Q: The target is a NUDIX domain-containing protein from Balneolaceae: MPKTSAGIMLFRRKPHLQVLLAHPGGPYWWNKDEGAWSIPKGEVEDKEELLDAAKREFEVELGFIPEGDYISLGSVKQKGGKTVHAWAVDYQIPDDFIFDPNEFEVEWPPESGKKEFFPEIDQIEYFSPFEAKKKINPAQAEFISRLIHKCSSQER

The starting minibinder has 91 residues: MLTEYERLYIEYRALSKKLVKLNLERATNEKSAHYLYAMFFARQTSNPDITIGIIPKKNLEIIRNSIKDDPELSKVFDEWESVYNQARKLQ

Predicted structure:
């Protein structure tokens, strides 16, 4: 069975539309920028509703479930046959947010025998749609286009 | 006229570039926290948007501990962290 993931793209207006992306942590991603970012997402579990999975995985990664109206962005297919479903929520990260993501262990430096812990996500950031399309995994860039279209339809 | 955020962002960029430069000059220390800080800040100093990324609390602690015996780096990092915290609240 092909794997299915679900995720949430936060957006805000300051005053123009910006979207929140997450950068993967650990030493093999340190030098990777364009194309390396993603919406917060994770695998859907057996018998789990897709939106419930998106909220659960967002909470696992960022420590909270965003309140607001969830806008469906549909799905995209990534390389390897994974399908990603996404929702958007108008949400501003609070001023007092303490970002404390889960960590993973990896041998670092390579071949050293030394084990180090790194955050699974090492940065979150709002970007304009133009910059976000450069940063995001290319398969997910369509989510940004769909959000723009839905925001334009609702505001005019 | 520059807004308060724009002034903070300019200072944030300048301090970030200074931290990267000082770390590159002292890279012979090769501690994983120096490695992490160079990679992390270099990525931020190239951001063409004027937004500021939110950094894990533990990463900031690791950076602090890795440079604590270097007074010049510690002073620049103190200044950077102060500006970072102020700017992220205003963005």
């Amino acid at each position: 069975m092909p794997k299915t993931s679900a995720g949430i793209m936060l957006f805000r207006r300051k005053p123009h539309l910006q979207v929140l992306l997450a950068h993967p942590g650990g030493p093999y991603w340190w030098n990777k920028d364009e194309g390396a970012w993603s919406i917060p997402k994770g695998e859907v579990e057996d018998k789990e509703e897709l939106l419930d999975a998106a909220k659960r995985e967002f909470e696992v990664e960022l420590g909270f479930i965003p309140e607001g109206d969830y806008i469906s962005l549909g799905s995209v297919k990534q390389k390897g046959g994974k399908t990603v479903h996404a929702w958007a929520v108008d949400y501003q990260i609070p001023d007092d947010f303490i970002f404390d993501p889960n960590e993973f262990e990896v041998e670092w430096p390579p071949e050293s025998g030394k084990k180090e812990f790194f955050p699974e996500i090492d940065q979150i950031e709002y970007f304009s749609p133009f910059e976000a399309k450069k940063k995001i995994n290319p398969a997910q860039a369509e989510f940004i286009s769909r959000l723009i279209h839905k925001c334009s339809s609702q505001e005019r | 006229m520059l807004t308060e955020y724009e002034r903070l962002y300019i200072e944030y960029r300048a301090l970030s570039k200074k931290l990267v430069k000082l770390n590159l000059e002292r890279a012979t220390n090769e501690k994983s926290a120096h490695y992490l800080y160079a990679m992390f800040f270099a990525r931020q100093t190239s951001n063409p948007d004027i937004t500021i990324g939110i950094i894990p609390k533990k990463n900031l602690e690791i950076i602090r501990n890795s440079i604590k015996d270097d007074p010049e780096l510690s002073k620049v990092f103190d200044e950077w962290e102060s500006v970072y915290n102020q700017a992220r609240k205003l963005q």

Where do they meet?

A: A binder loop runs along a target strand, with binder I54 pairing its backbone with target I124 and resting against target F97 and F99. From the binder's second helix, R43 reaches target H23, D33, D122 and Q123. None of these binders has been made or assayed; structures and binding effects alike are predictions. Each variant is compared with its parent, the best design so far.

Q: What do the binder substitutions R43N and N59H do?

A: They are expected to reduce affinity sharply. R43 forms a salt bridge with target D122 and hydrogen bonds to target Q123 and the W30 backbone, whereas the shorter, neutral asparagine holds no lasting contact. In the third helix, H59 still touches target P119, so the missing arginine is the likelier cause.

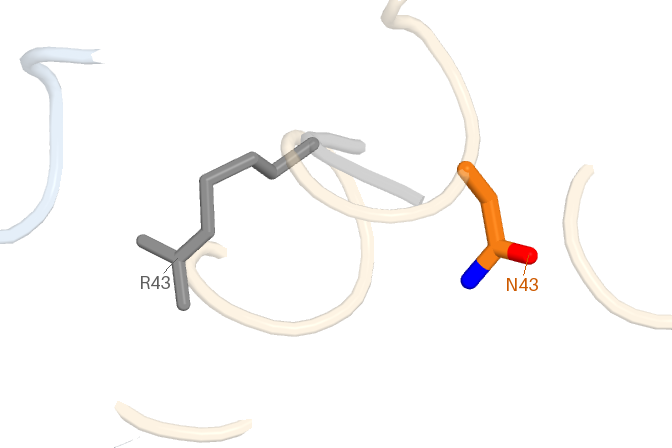
R43N, with the old binder overlaid on the new pose; old side chains are gray, new ones orange, and target residues, where drawn, blue. Throughout, dashed lines are the polar contacts of just the one model drawn; the text counts only contacts that most of the models share.

Q: What about R43F with T51Q in the loop?

A: This variant scores far below the parent. Phenylalanine replaces none of the arginine's contacts. Binder T51 hydrogen bonds to target E125 and the Y126 backbone, but the longer glutamine bonds to target R12 instead, and binder G53 loses its backbone bond to E125.

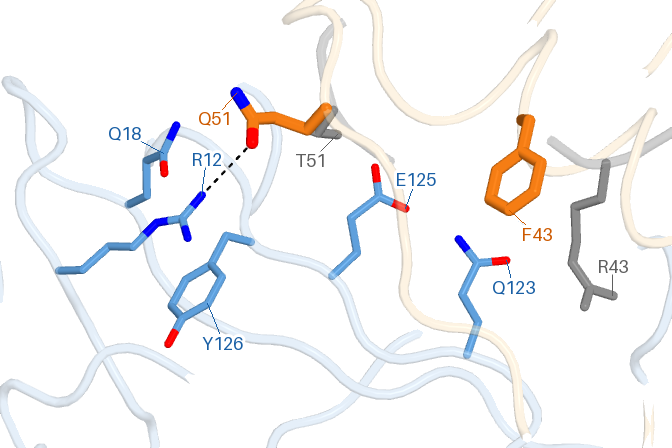
R43F and T51Q near target R12, E125 and Y126, with the old binder overlaid on the new pose.

Q: And T51I with L90F in the fourth helix?

A: The pair is computed to be strongly unfavorable. No reliable binding arrangement emerges, so new contacts cannot be read. Binder L90 only grazes target K14, which points suspicion toward the loss of threonine's hydrogen-bonding hydroxyl.

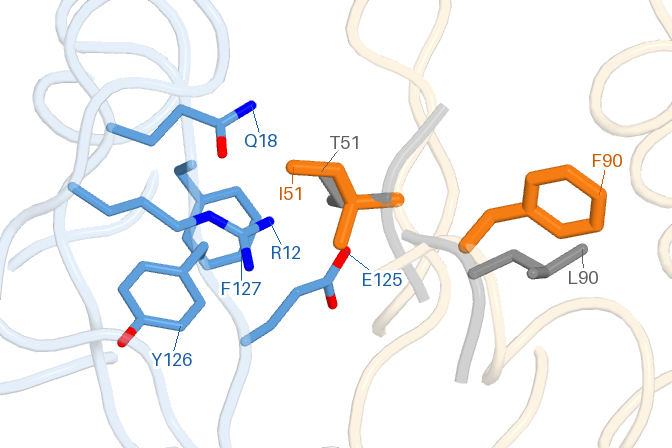
T51I and L90F, shown with target R12, E125, Y126 and F127.

Q: How does R43S fare with I55R in the loop?

A: It is predicted to diminish binding greatly. The binder sits differently, and neither new side chain engages the target consistently. Binder I55 only brushes target F99 and D122 to begin with, so the clearer loss is again the R43 network.

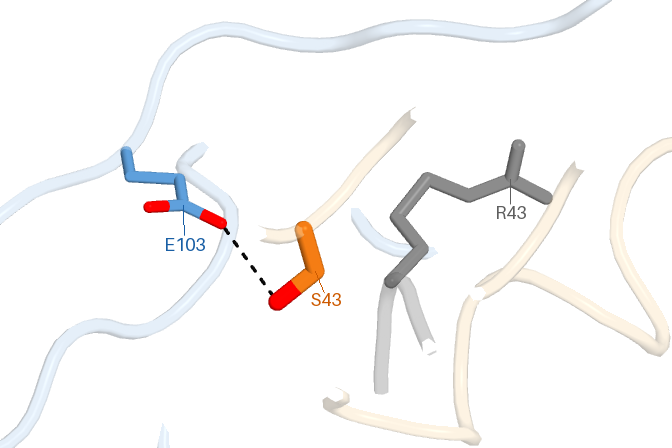
R43S with target E103, the old binder overlaid on the new pose.

Q: And R43A with K58H in the third helix?

A: The variant scores below the parent. Alanine gives up the arginine's contacts, while H58 gains a hydrogen bond to target E103 and binder Y35 meets target F118. Those additions may cushion the loss.

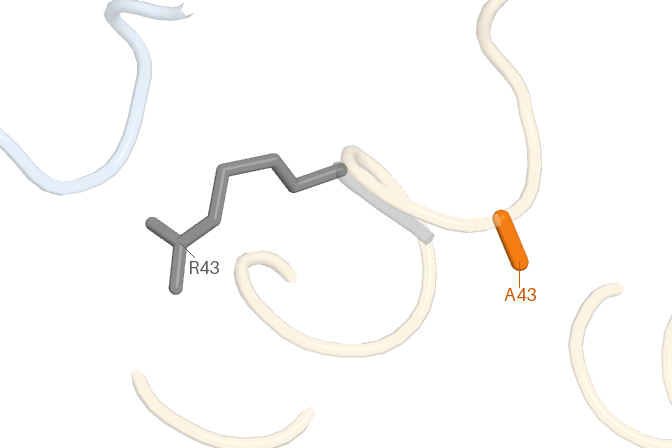
R43A, with the old binder overlaid on the new pose.

Q: What happens with M39L and T45I, both in the second helix?

A: They are expected to enhance affinity, and both pass into the new parent. L39 rests against target N31, where methionine had no stable contact, while position 45 has no regular partner before or after. Binder L36, Q44 and S46 pick up target W108, Q123 and K135, respectively, although binder G53 and K57 lose backbone bonds. The helix may settle differently, but neither substitution can be credited alone.

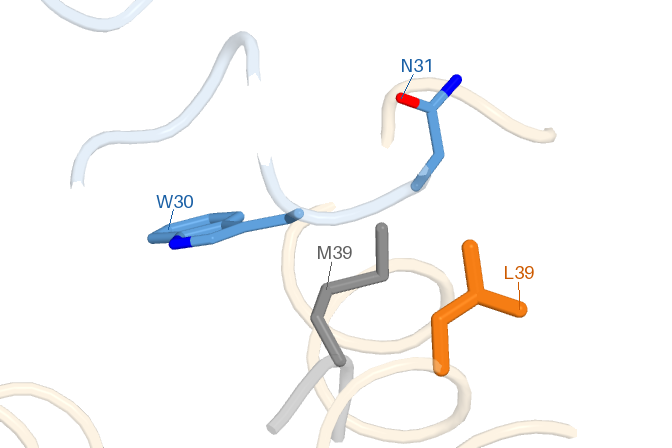
M39L beside target W30 and N31.

Q: What of N47K in the loop and I62M in the third helix?

A: They score about level with the parent, which stays. Lysine trades asparagine's hydrogen bonds to target E125 and Y126 for a salt bridge with E125. Binder position 62 shifts from target F118 to W30. These exchanges may simply balance.

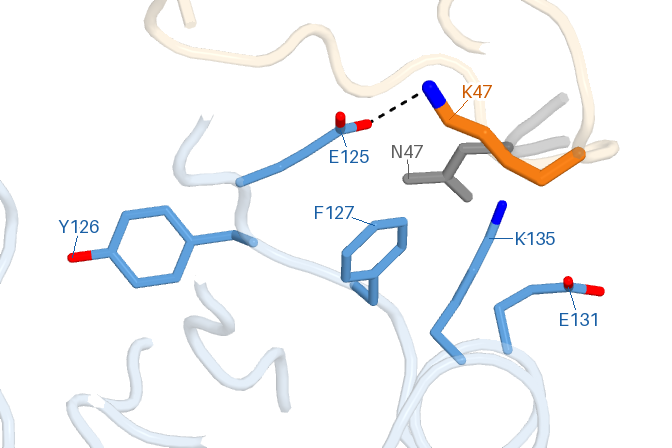
N47K among target E125, Y126, F127 and E131.

Q: And two loop serines, P48S and G53S?

A: Predicted binding is essentially unchanged, and neither is kept. S48 hydrogen bonds to target E131, which proline rests against, and S53 bonds to target Q123 and E125, which glycine hardly reaches. Meanwhile binder R43 and N47 lose bonds to target H23 and E125, perhaps offsetting the gains.

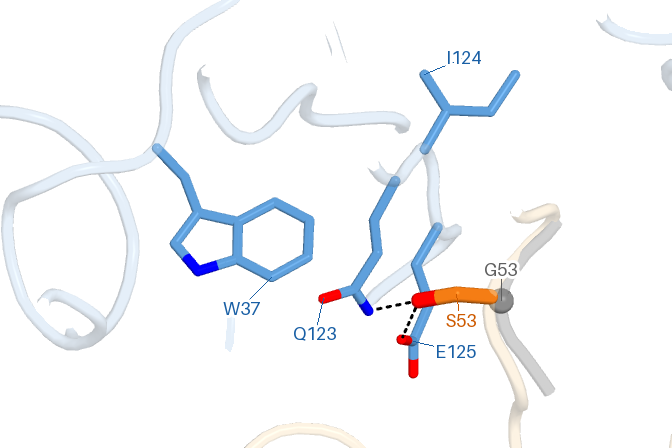
G53S beside target Q123, I124 and E125.

Q: How about R43I with I55A?

A: That combination is computed to be highly unfavorable. Isoleucine cannot supply arginine's charge pairing with target D122 or its hydrogen bonds to target H23 and Q123. Alanine at binder position 55 also gives up the packing against Q123.

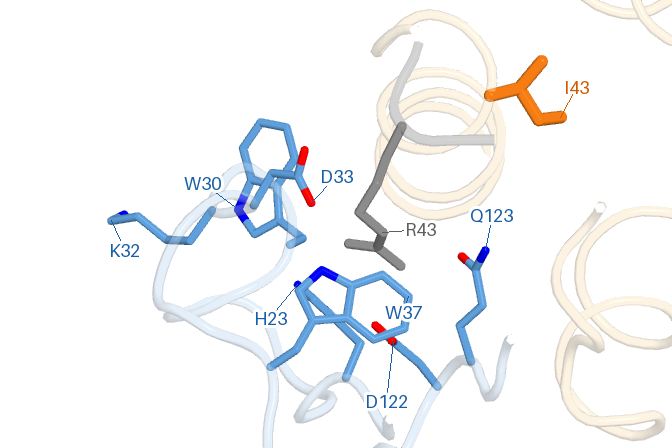
R43I with target H23, D33, W37, D122 and Q123.

Q: What do D49N and G53R do to the loop?

A: They are predicted to diminish binding severely. In the parent, binder D49 hydrogen bonds to target S128, and G53 lies close to the target strand. Arginine may be too bulky there, but the variant has no trustworthy pose to confirm it.

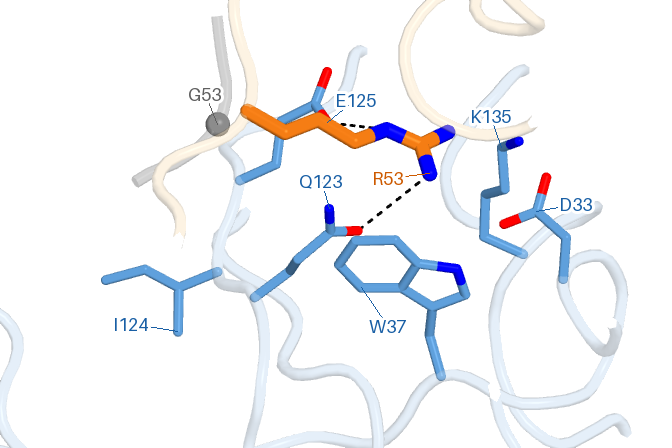
G53R with target W37, Q123, I124 and E125.

Q: And P56K in the loop with K89N in the fourth helix?

A: These are expected to reduce affinity. K56 keeps proline's contacts with target F99, P101, P119 and D122 and adds a salt bridge to target D100. However, binder R43 loses its bridge to D122, and binder T51 its bond to target Y126, which may outweigh the local gain. Position 89 stays peripheral.

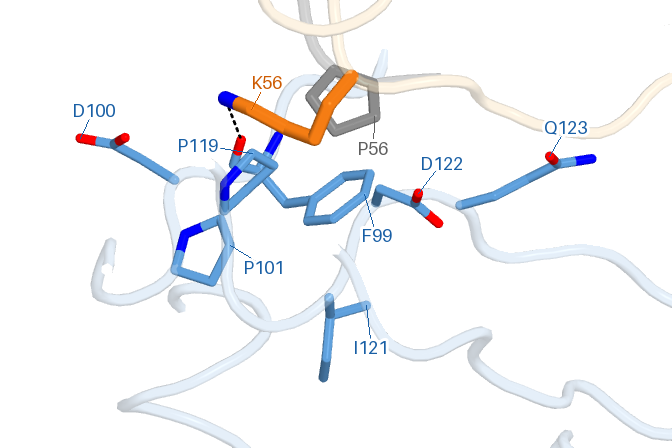
P56K among target F99, D100, P101, P119 and D122.

Q: What about R43M together with I54R?

A: The result scores far below the parent. Methionine still lies against target H23 and D33 but makes none of arginine's polar bonds. R54 keeps the backbone pairing with target I124, yet loses target I93 and F99 and brings a charge into a hydrophobic patch. Either substitution could be costly.

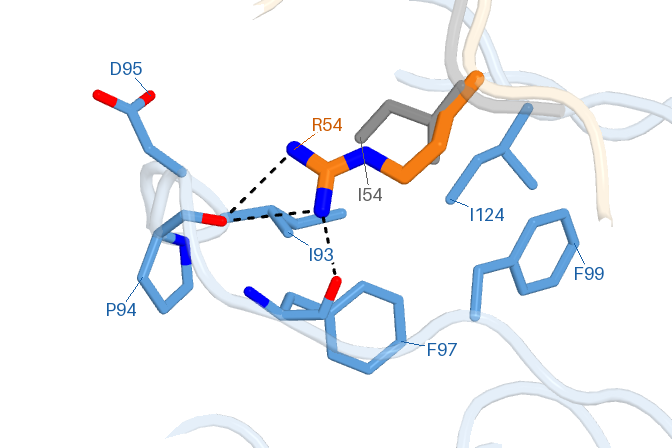
I54R with target I93, P94, F97, F99 and I124.

Q: And I54Y with Q44S in the second helix?

A: They are expected to reduce affinity substantially. Tyrosine keeps most of isoleucine's packing, apart from target I93, and bonds to the backbones of target F97 and F99. The shorter S44 loses its bond to target Q123, and binder R43 its bond to target H23. The ring may fit poorly, though the contacts do not fully explain so large a drop.

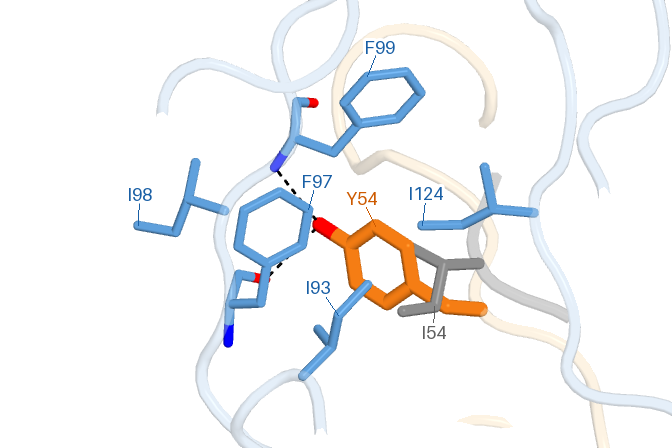
I54Y with target I93, F97, F99 and I124.

Q: How do F40K, in the second helix, and G53Q fare?

A: Together they are computed to be very unfavorable. Both positions gain contacts: K40 forms a salt bridge with target D122, and Q53 bonds to target Q123 and E125. But binder Q44, K58 and I62 let go of target Q123, P119 and F118, respectively, suggesting that the new side chains disturb the wider fit.

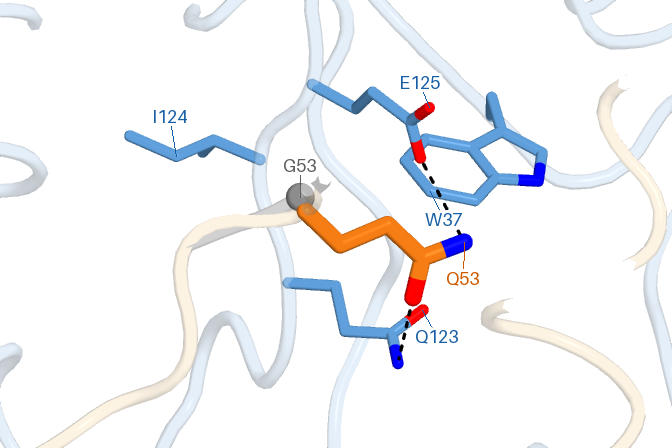
G53Q beside target W37, Q123, I124 and E125.

Q: What about N47D and D49S?

A: The computed effect is roughly neutral, so the parent stands. D47 leaves asparagine's partners for a salt bridge with target K135, at the price of approaching the like-charged target E131. S49 loses the bonds to target S128, which appear dispensable in this setting.

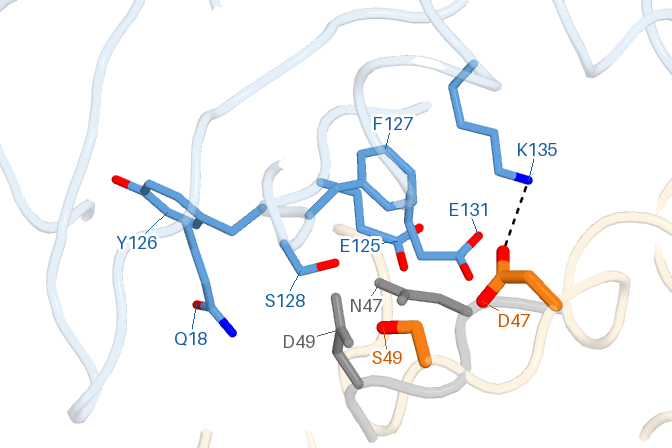
N47D and D49S with target E125, S128, E131 and K135.

Q: And L39M with N47S?

A: This variant is predicted to boost binding and becomes the parent. The restored methionine touches target N31 just as leucine does. S47 hydrogen bonds to target E131 in place of E125 and Y126, while binder L36 and D49 gain packing against target P27 and E131. A small polar residue may suit this spot, though the two substitutions are not separated.

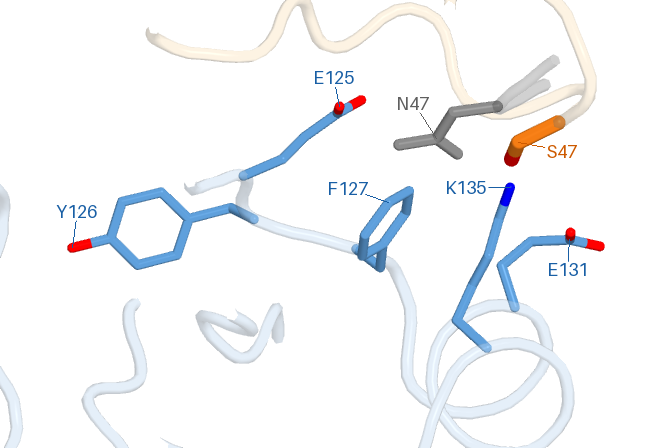
N47S with target E125, Y126, F127, E131 and K135.

Q: Which design is best overall?

A: That latest parent, which scores far above the start and differs from it only by T45I and N47S: MLTEYERLYIEYRALSKKLVKLNLERATNEKSAHYLYAMFFARQISSPDITIGIIPKKNLEIIRNSIKDDPELSKVFDEWESVYNQARKLQ

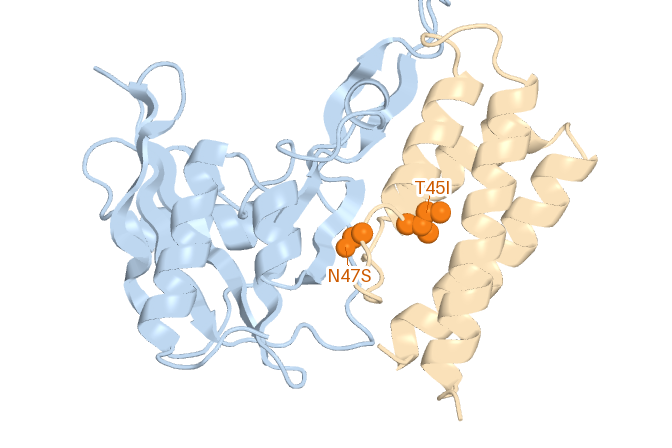
The whole final complex, with the target pale blue, the binder pale orange, and the T45I and N47S side chains as orange spheres.

Q: What does this target want from a binder?

A: The predictions favor arginine at binder position 43, whose length and charge suit target D122, H23 and Q123. Every variant lacking it scores lower, though each carries a second substitution. Along the target strand, they favor binder T51 for hydrogen bonding, a small glycine or serine at 53, the aliphatic I54 against target F97, F99 and I124, and P56 against target F99 and P119.

Around that core, the best design sets hydrophobic binder L36 and Y37 against target W30 and W108, bonds binder Q44 to target Q123, and combines I45 with S47. Position 47 accepts several polar side chains, and 39 takes leucine or methionine. The predictions argue against bulk at 53, arginine or tyrosine at 54, and new polar contacts that come at the expense of the existing ones.